Scientist: The starting design is a nanobody of 123 residues, modelled against a phage tail protein from Pseudomonas.

The target sequence is: MANQARGQRDYLLSVAAIRIAPLQDAADLDEATTAEVALLKKWKQYRVAVNRVPDQPDYPLSITWPVEPS

The starting nanobody is: QVQLQESGGGLVQAGGSLRLSCAASGQISSIASVGWFRQAPGKEREFVALITRSGGYRYYADSVQGRFTISRDNAETTVYLQMNSLKPEDTAVYYCAAFVATDSSRGDMKVYWGQGTQVTVSS

A model of the two together, with the target as the first chain:
Amino acid sequence: MANQARGQRDYLLSVAAIRIAPLQDAADLDEATTAEVALLKKWKQYRVAVNRVPDQPDYPLSITWPVEPS
Amino acid sequence: QVQLQESGGGLVQAGGSLRLSCAASGQISSIASVGWFRQAPGKEREFVALITRSGGYRYYADSVQGRFTISRDNAETTVYLQMNSLKPEDTAVYYCAAFVATDSSRGDMKVYWGQGTQVTVSS
């Protein structure tokens, strides 16, 4: 259960990295649209929540996985 | 630094099979996961499959589930994508990506990309 949870967390962090990189580039170049800035914030909040999954009270027996931004 | 080299792409008839390889070199012990992505002309790059270093857990896009299998060799230097029951819509440049944790307290990952290998599925 703990090994599966660590694998799932690494997978979700990998997904977040893919989604954040181009949005962060656009923001760094001062080229991000308002929508892209908002989406970047949502993905960063998601990444923080995924990274903190091991801090949940009943981890790893009961896990609430953050929902991907839409 | 991590370097990735894809190989195994080519032209194949619909219903056929191909096996892609992604050879990693450099600081490979730092890799947390390796994934395959693909990009068809005029489309965004999309997730295909990923395998975690810890536990070897495997993840697939819905569009390839049951047809593609990701695996790795015992030395963990090469990751494979076995592609069966290929369809014309699988035509794309396939890229491998290695994810390296850069600050585990923050969940940050750096992504290293290969140069890509072309897969063309004819009807």

How does it sit?

Colleague: It lies against a helical face of the target. With each chain numbered sequentially, the binder's CDR2 covers target residues Asn3 to Tyr11, CDR1 meets Ser14, and CDR3 reaches Leu13, Ile18, Arg47 and Asn51. The binder's framework adds Phe47 against Tyr11, and Phe37 and Trp113 against Ile18. All the structures and binding outcomes here are computed, not measured.

Scientist: The first step is Tyr59Leu in CDR2. The tyrosine hydrogen bonds to the target's Gly7 backbone and Gln8, and rests against Gln8 and Tyr11. What happens?

Colleague: Predicted binding is weaker, so the starting design stays. Leucine still meets Tyr11 but has no hydroxyl for those hydrogen bonds, which probably explains the loss. The binder's Tyr57 also loses its bond to the target's Gln4.

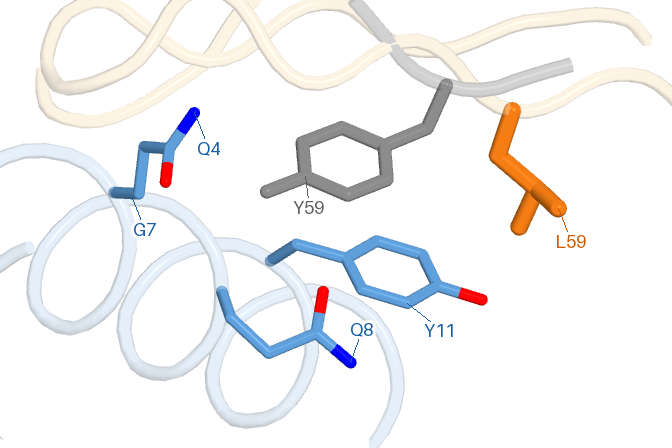
Tyr59Leu near target Gln4, Gly7, Gln8 and Tyr11, with the old side chain gray, the new one orange and the target's residues blue. In every panel, a dashed line is a polar contact in that particular model; some don't hold up in repeat predictions, and the text doesn't count them.

Scientist: What about Ala32Ile in CDR1 with Met109Val in CDR3? The alanine only grazes the target's Asp10, and the methionine lies against Leu13.

Colleague: The pair is predicted to be beneficial and becomes the best design so far. Ile32 now rests against Asp10, while Val109 touches both Leu13 and Ala17. Branched hydrophobic side chains may fit this helix more closely, though the credit can't be divided between them.

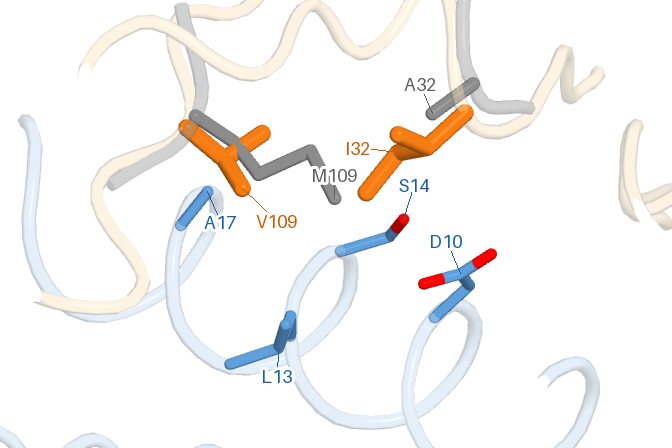
Ala32Ile and Met109Val with target Asp10, Leu13, Ser14 and Ala17.

Scientist: With those in place, CDR3's Val111 touches the target's Ala17 and Ile18. What does Val111Ile do?

Colleague: Predicted binding is stronger, and the mutation is carried forward. The partners stay the same, so the extra carbon probably fills this hydrophobic patch more completely.

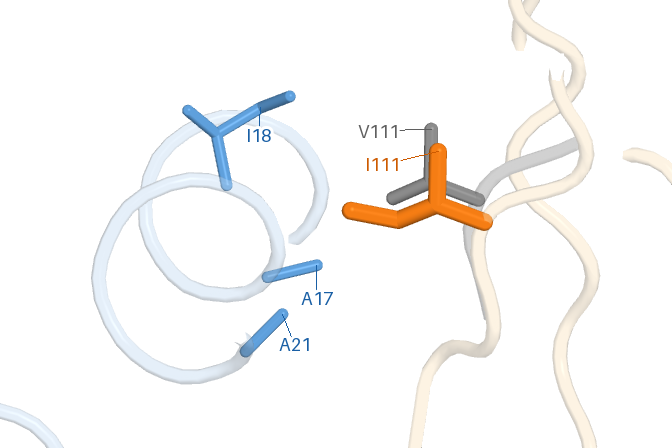
Val111Ile beside target Ala17, Ile18 and Ala21.

Scientist: Next comes Leu50Arg with Ile111Thr. CDR2's Leu50 sits against the target's Tyr11, and Ile111 covers Ala17 and Ile18.

Colleague: Predicted binding is much weaker, and both are dropped. The model cannot place this binder reliably, so there are no new contacts to read. Each mutation puts a polar group where a hydrophobic one fitted, and either could be responsible.

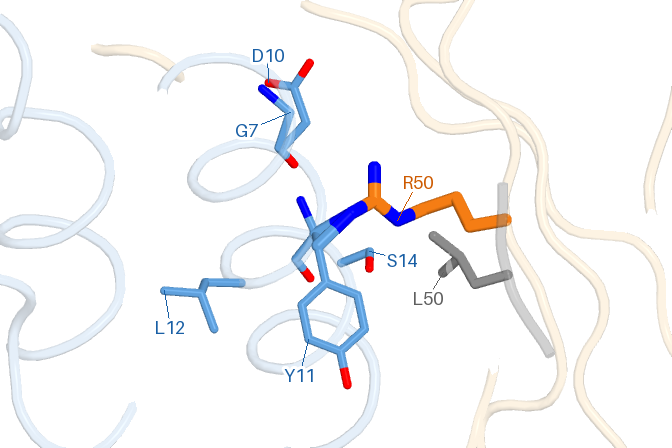
Leu50Arg with target Gly7, Asp10, Tyr11 and Ser14.

Scientist: And Thr52Ala with Val109Ile? In the best design so far, CDR2's Thr52 lies over the target's Gly7 and Val109 meets Ala17.

Colleague: That is predicted to be strongly deleterious, so neither stays. Ala52 still touches Gly7, and Ile109 reaches Leu13 as well as Ala17. The binder's Ser54 picks up Arg6, but its Tyr57 loses Gly7 and the bond to Gln4. CDR2 may have shifted, though I can't assign that to one mutation.

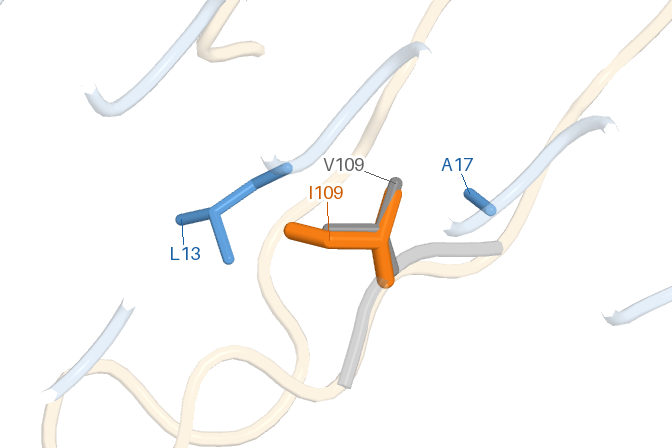
Val109Ile beside target Leu13 and Ala17.

Scientist: How about Ile32Trp with Val109Gln, replacing the side chains against the target's Asp10 and Ala17?

Colleague: Predicted binding is far weaker, and the earlier residues remain. No dependable bound arrangement emerges. Tryptophan may be too bulky, or glutamine too polar for the surface around Ala17.

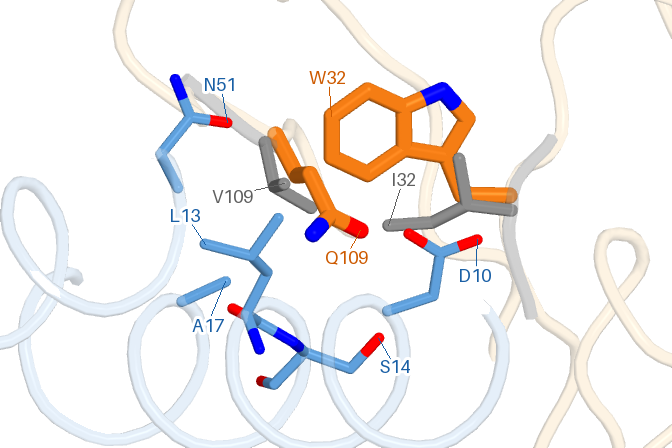
Ile32Trp and Val109Gln with target Asp10, Leu13, Ser14, Ala17 and Asn51.

Scientist: CDR3's Phe99 lies across the target's Ser14 and Ile18. What follows from Phe99Ala?

Colleague: This single mutation is predicted to be highly deleterious, so phenylalanine stays. The complex can no longer be modelled with confidence. Removing the ring probably leaves a hollow in the hydrophobic cluster around Ile18.

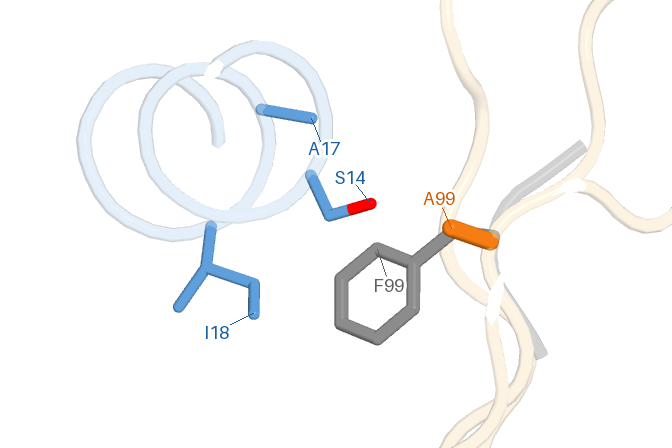
Phe99Ala with target Ser14, Ala17 and Ile18.

Scientist: Also in CDR3, Gly107 just brushes the target's Leu13, Arg47 and Asn51. What about Gly107Ala?

Colleague: Predicted binding is weaker, and glycine is retained. The backbone of Ala107 gains a hydrogen bond to Arg47, but the binder's Ser104 loses its backbone bond to Asn51. Glycine can adopt backbone angles that other residues resist, and the loop may rely on that freedom.

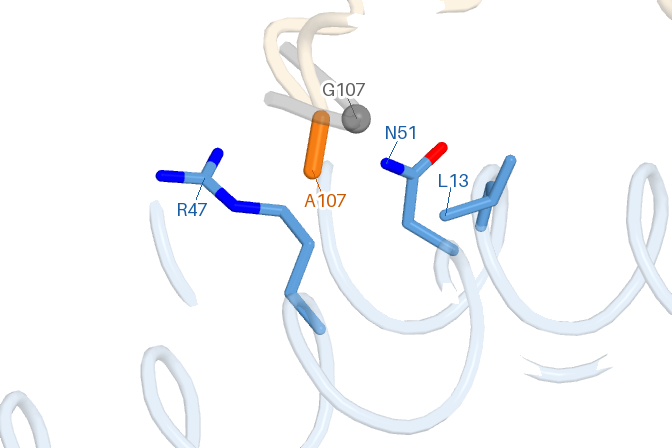
Gly107Ala near target Leu13, Arg47 and Asn51.

Scientist: Then take Ser104Val, at the residue whose backbone bonds to the target's Asn51.

Colleague: It is predicted to be neutral, and the best design so far is unchanged. Valine makes the same bond. Since that contact uses the main chain, the side chain plausibly matters little in this swap.

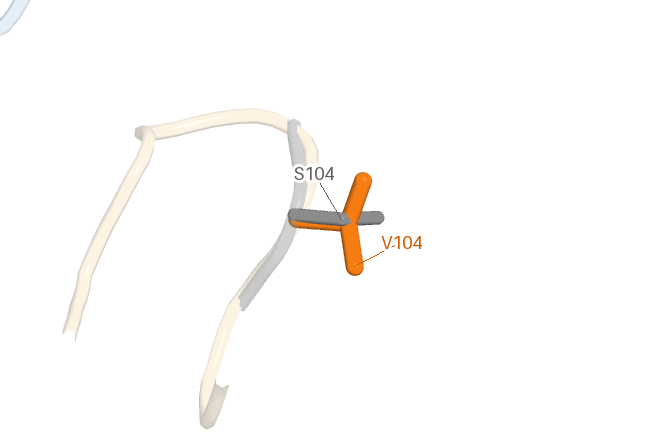
Ser104Val, with no target residue near enough to be drawn.

Scientist: What of Leu50Phe with Gly107Arg? The leucine touches the target's Tyr11, and the glycine skims Leu13, Arg47 and Asn51.

Colleague: Together they give much weaker predicted binding and are set aside. Phe50 reaches Tyr11 and Ser14, and the binder's Thr52 gains Tyr11. Arg107, however, hardly meets Asn51, and Ser104 again loses its bond there. A disturbed CDR3 is plausible, though crowding by the new ring could contribute.

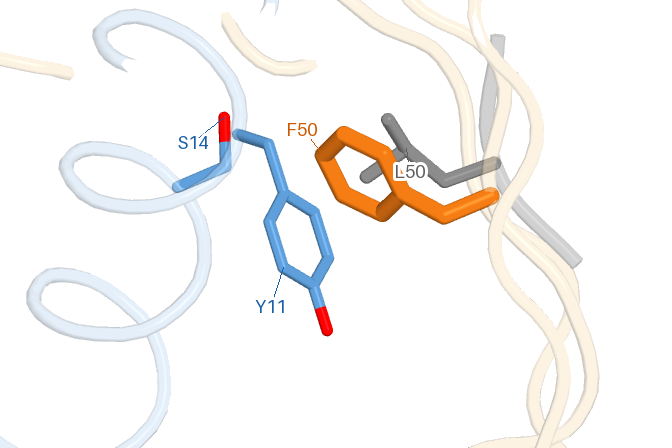
Leu50Phe beside target Tyr11 and Ser14.

Scientist: And Gly107Lys alone, at that same lightly touching position?

Colleague: The prediction is strongly deleterious, so Gly107 remains. As with alanine, the backbone bonds to the target's Arg47 while the Ser104 bond to Asn51 disappears. The binder's Arg106 now touches Leu13 and forms a salt bridge with Asp10, but also approaches the similarly charged Arg9. The loop seems to rearrange at a cost that its new contacts don't repay.

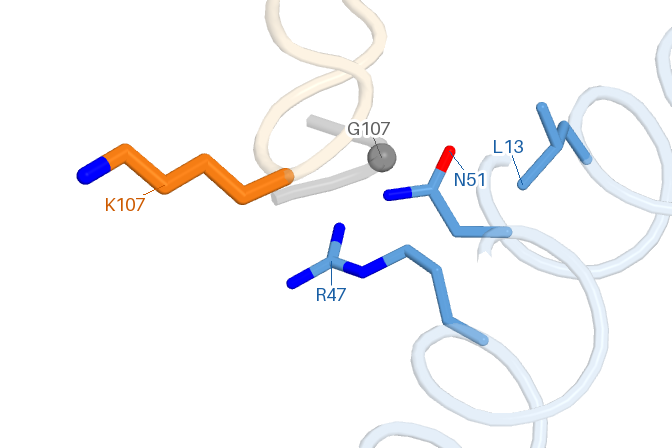
Gly107Lys near target Leu13, Arg47 and Asn51.

Scientist: Suppose Gly107Lys comes with Ser33Arg. Besides the glycine's glancing contacts, that replaces a CDR1 hydrogen bond to the target's Ser14.

Colleague: Predicted binding is far weaker than for the best design so far, and neither is kept. The binder's placement is uncertain. Arginine may not fit where a small serine sat, but the lysine was already costly alone, so this says little about position 33.

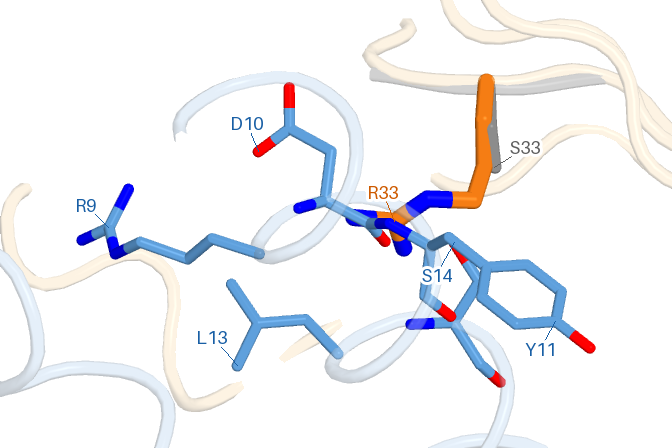
Ser33Arg, with the variant laid onto the earlier design's pose, near target Arg9, Asp10, Tyr11, Leu13 and Ser14.

Scientist: Next are Thr52Ser, over the target's Gly7, and Ser104Thr, at the backbone bond to Asn51. How do they fare?

Colleague: They are predicted to be very deleterious and aren't carried forward. Both keep their contacts. The binder's Ser54 gains Arg6 and Val109 gains Leu13, while Tyr57 loses Gly7. Since position 104 tolerated valine, I suspect the missing methyl at 52, but the contacts don't explain so large a drop.

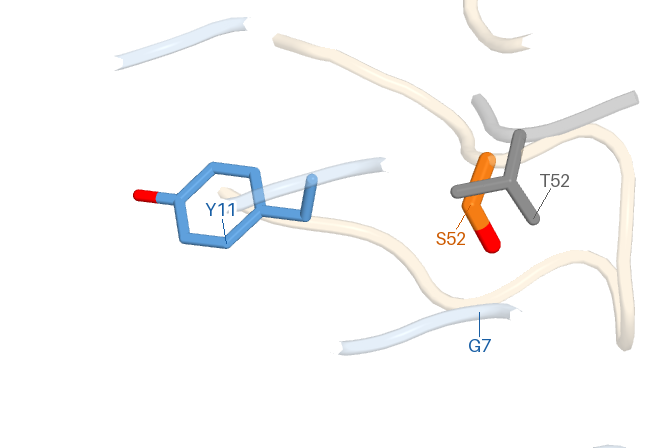
Thr52Ser with target Gly7 and Tyr11.

Scientist: Ile32 rests against the target's Asp10. What does Ile32Ser do?

Colleague: Predicted binding becomes much weaker, so isoleucine stays. The nanobody settles in a different pose, with Ser32 against the target's Pro22. The isoleucine may help hold the original arrangement in a way that a small polar residue cannot.

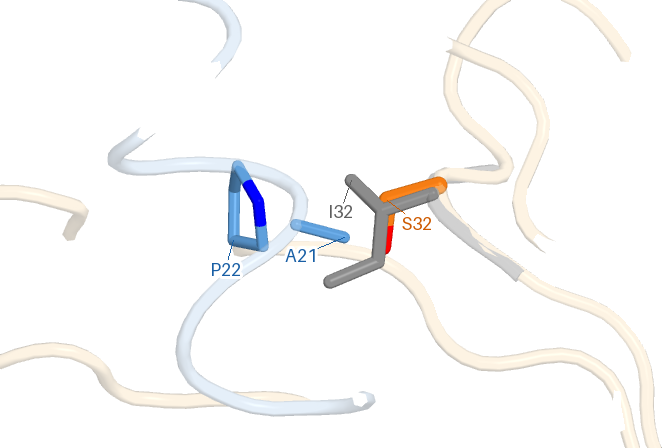
Ile32Ser, with the old binder laid onto the new pose, near target Ala21 and Pro22.

Scientist: What about Thr52Leu with Tyr59Lys? The threonine covers the target's Gly7, while the tyrosine bonds to Gln8 and touches Tyr11.

Colleague: This pair also has far weaker predicted binding and is discarded. Leu52 spreads across Gly7, Asp10 and Tyr11, and Lys59 keeps Tyr11 but lacks the Gln8 bond. The binder's Tyr57 loses Asn3, and Trp113 loses Ile18. The missing bond echoes Tyr59Leu, and the bulk at 52 may also displace the binder.

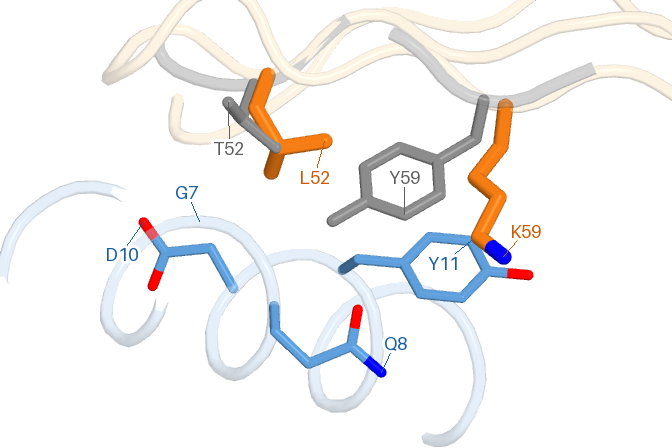
Thr52Leu and Tyr59Lys with target Gly7, Gln8, Asp10 and Tyr11.

Scientist: Consider Tyr57Phe with Gly107Ala. CDR2's Tyr57 touches the target's Asn3, Gln4 and Gly7 and bonds to the Gln4 backbone, while Gly107 brushes Leu13, Arg47 and Asn51.

Colleague: The combination is predicted to be deleterious, leaving the best design so far in place. Phe57 keeps the packing but cannot make the hydrogen bond. Ala107 again gains a bond to Arg47 as Ser104 loses Asn51. Gly107Ala was unfavorable alone, so the cost of losing the hydroxyl is unclear.

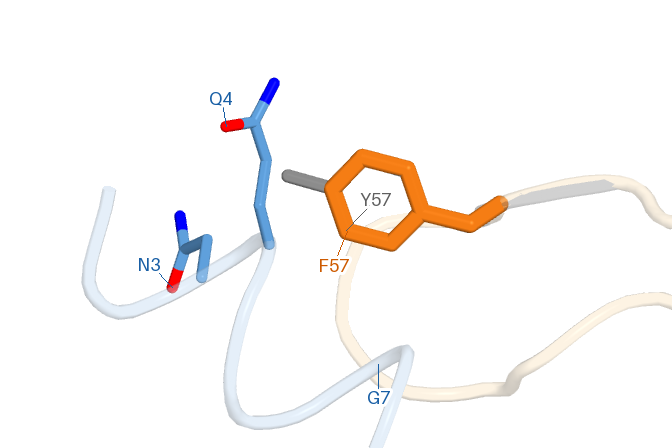
Tyr57Phe beside target Asn3, Gln4 and Gly7.

Scientist: And Tyr57Asn, replacing that same ring against the target's Asn3, Gln4 and Gly7, along with the hydroxyl bonded to Gln4?

Colleague: Predicted binding is stronger, and the mutation is kept. Asparagine preserves the bond to the Gln4 backbone and the Gly7 contact, while giving up the packing against Asn3 and Gln4. The binder's Thr52 gains Tyr11, and Ser54 gains Arg6. A smaller polar side chain may let CDR2 settle closer to the helix.

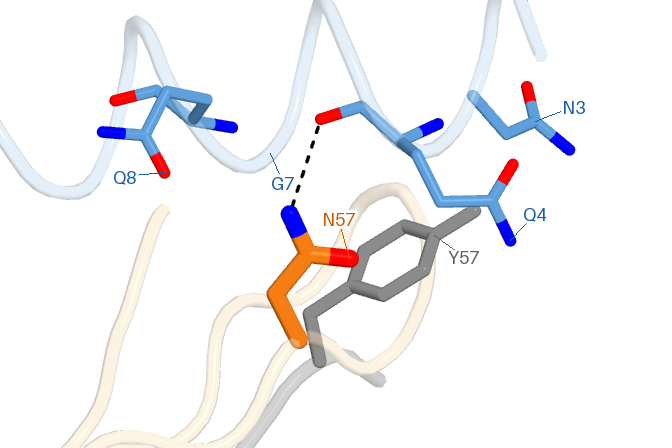
Tyr57Asn with target Asn3, Gln4, Gly7 and Gln8.

Scientist: Which design comes out best overall?

Colleague: The one carrying Ala32Ile, Tyr57Asn, Met109Val and Val111Ile. Its predicted binding is much stronger than the starting design's, and its interface is modelled with confidence.

Its sequence is: QVQLQESGGGLVQAGGSLRLSCAASGQISSIISVGWFRQAPGKEREFVALITRSGGNRYYADSVQGRFTISRDNAETTVYLQMNSLKPEDTAVYYCAAFVATDSSRGDVKIYWGQGTQVTVSS

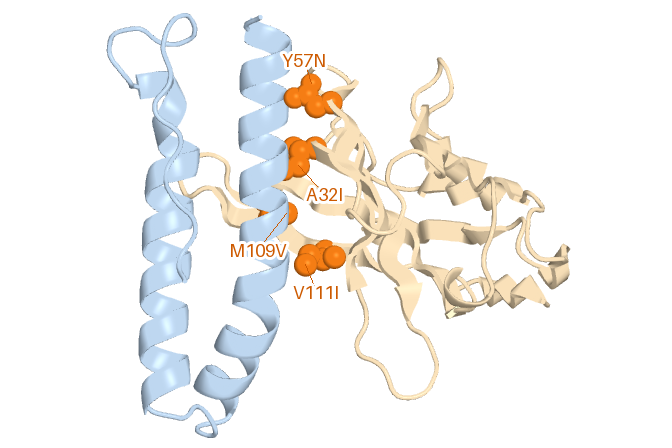
The whole final complex, with the target pale blue, the binder pale orange and the side chains that differ from the start as orange spheres.

Scientist: So what does this target want from a binder?

Colleague: The predictions favor hydrophobic cover for the target's Leu13, Ala17 and Ile18. The binder supplies it through Phe99, Val109 and Ile111, supported by framework Phe37 and Trp113. They also favor Ile32 against the target's Asp10, and retain Leu50 and Thr52 around Tyr11 and Gly7, although those last positions were only changed in pairs.

For polar contacts, they favor a compact hydrogen bonder at binder position 57 for the target's Gln4 backbone, and tyrosine at 59 for Gln8. The binder's Ser33 bond to Ser14 and Asp108 salt bridge to Arg47 persist. Glycine is preferred at 107, apparently letting the backbone at 104 join that at 105 in bonding to Asn51.

They argue against stripping the ring from binder position 99, putting serine at 32, or adding a side chain at 107, especially a long positive one. Polar replacements over the hydrophobic patch also look risky, though that evidence comes from paired mutations. An added contact is no advantage in these predictions if it upsets the fit of the surrounding loop.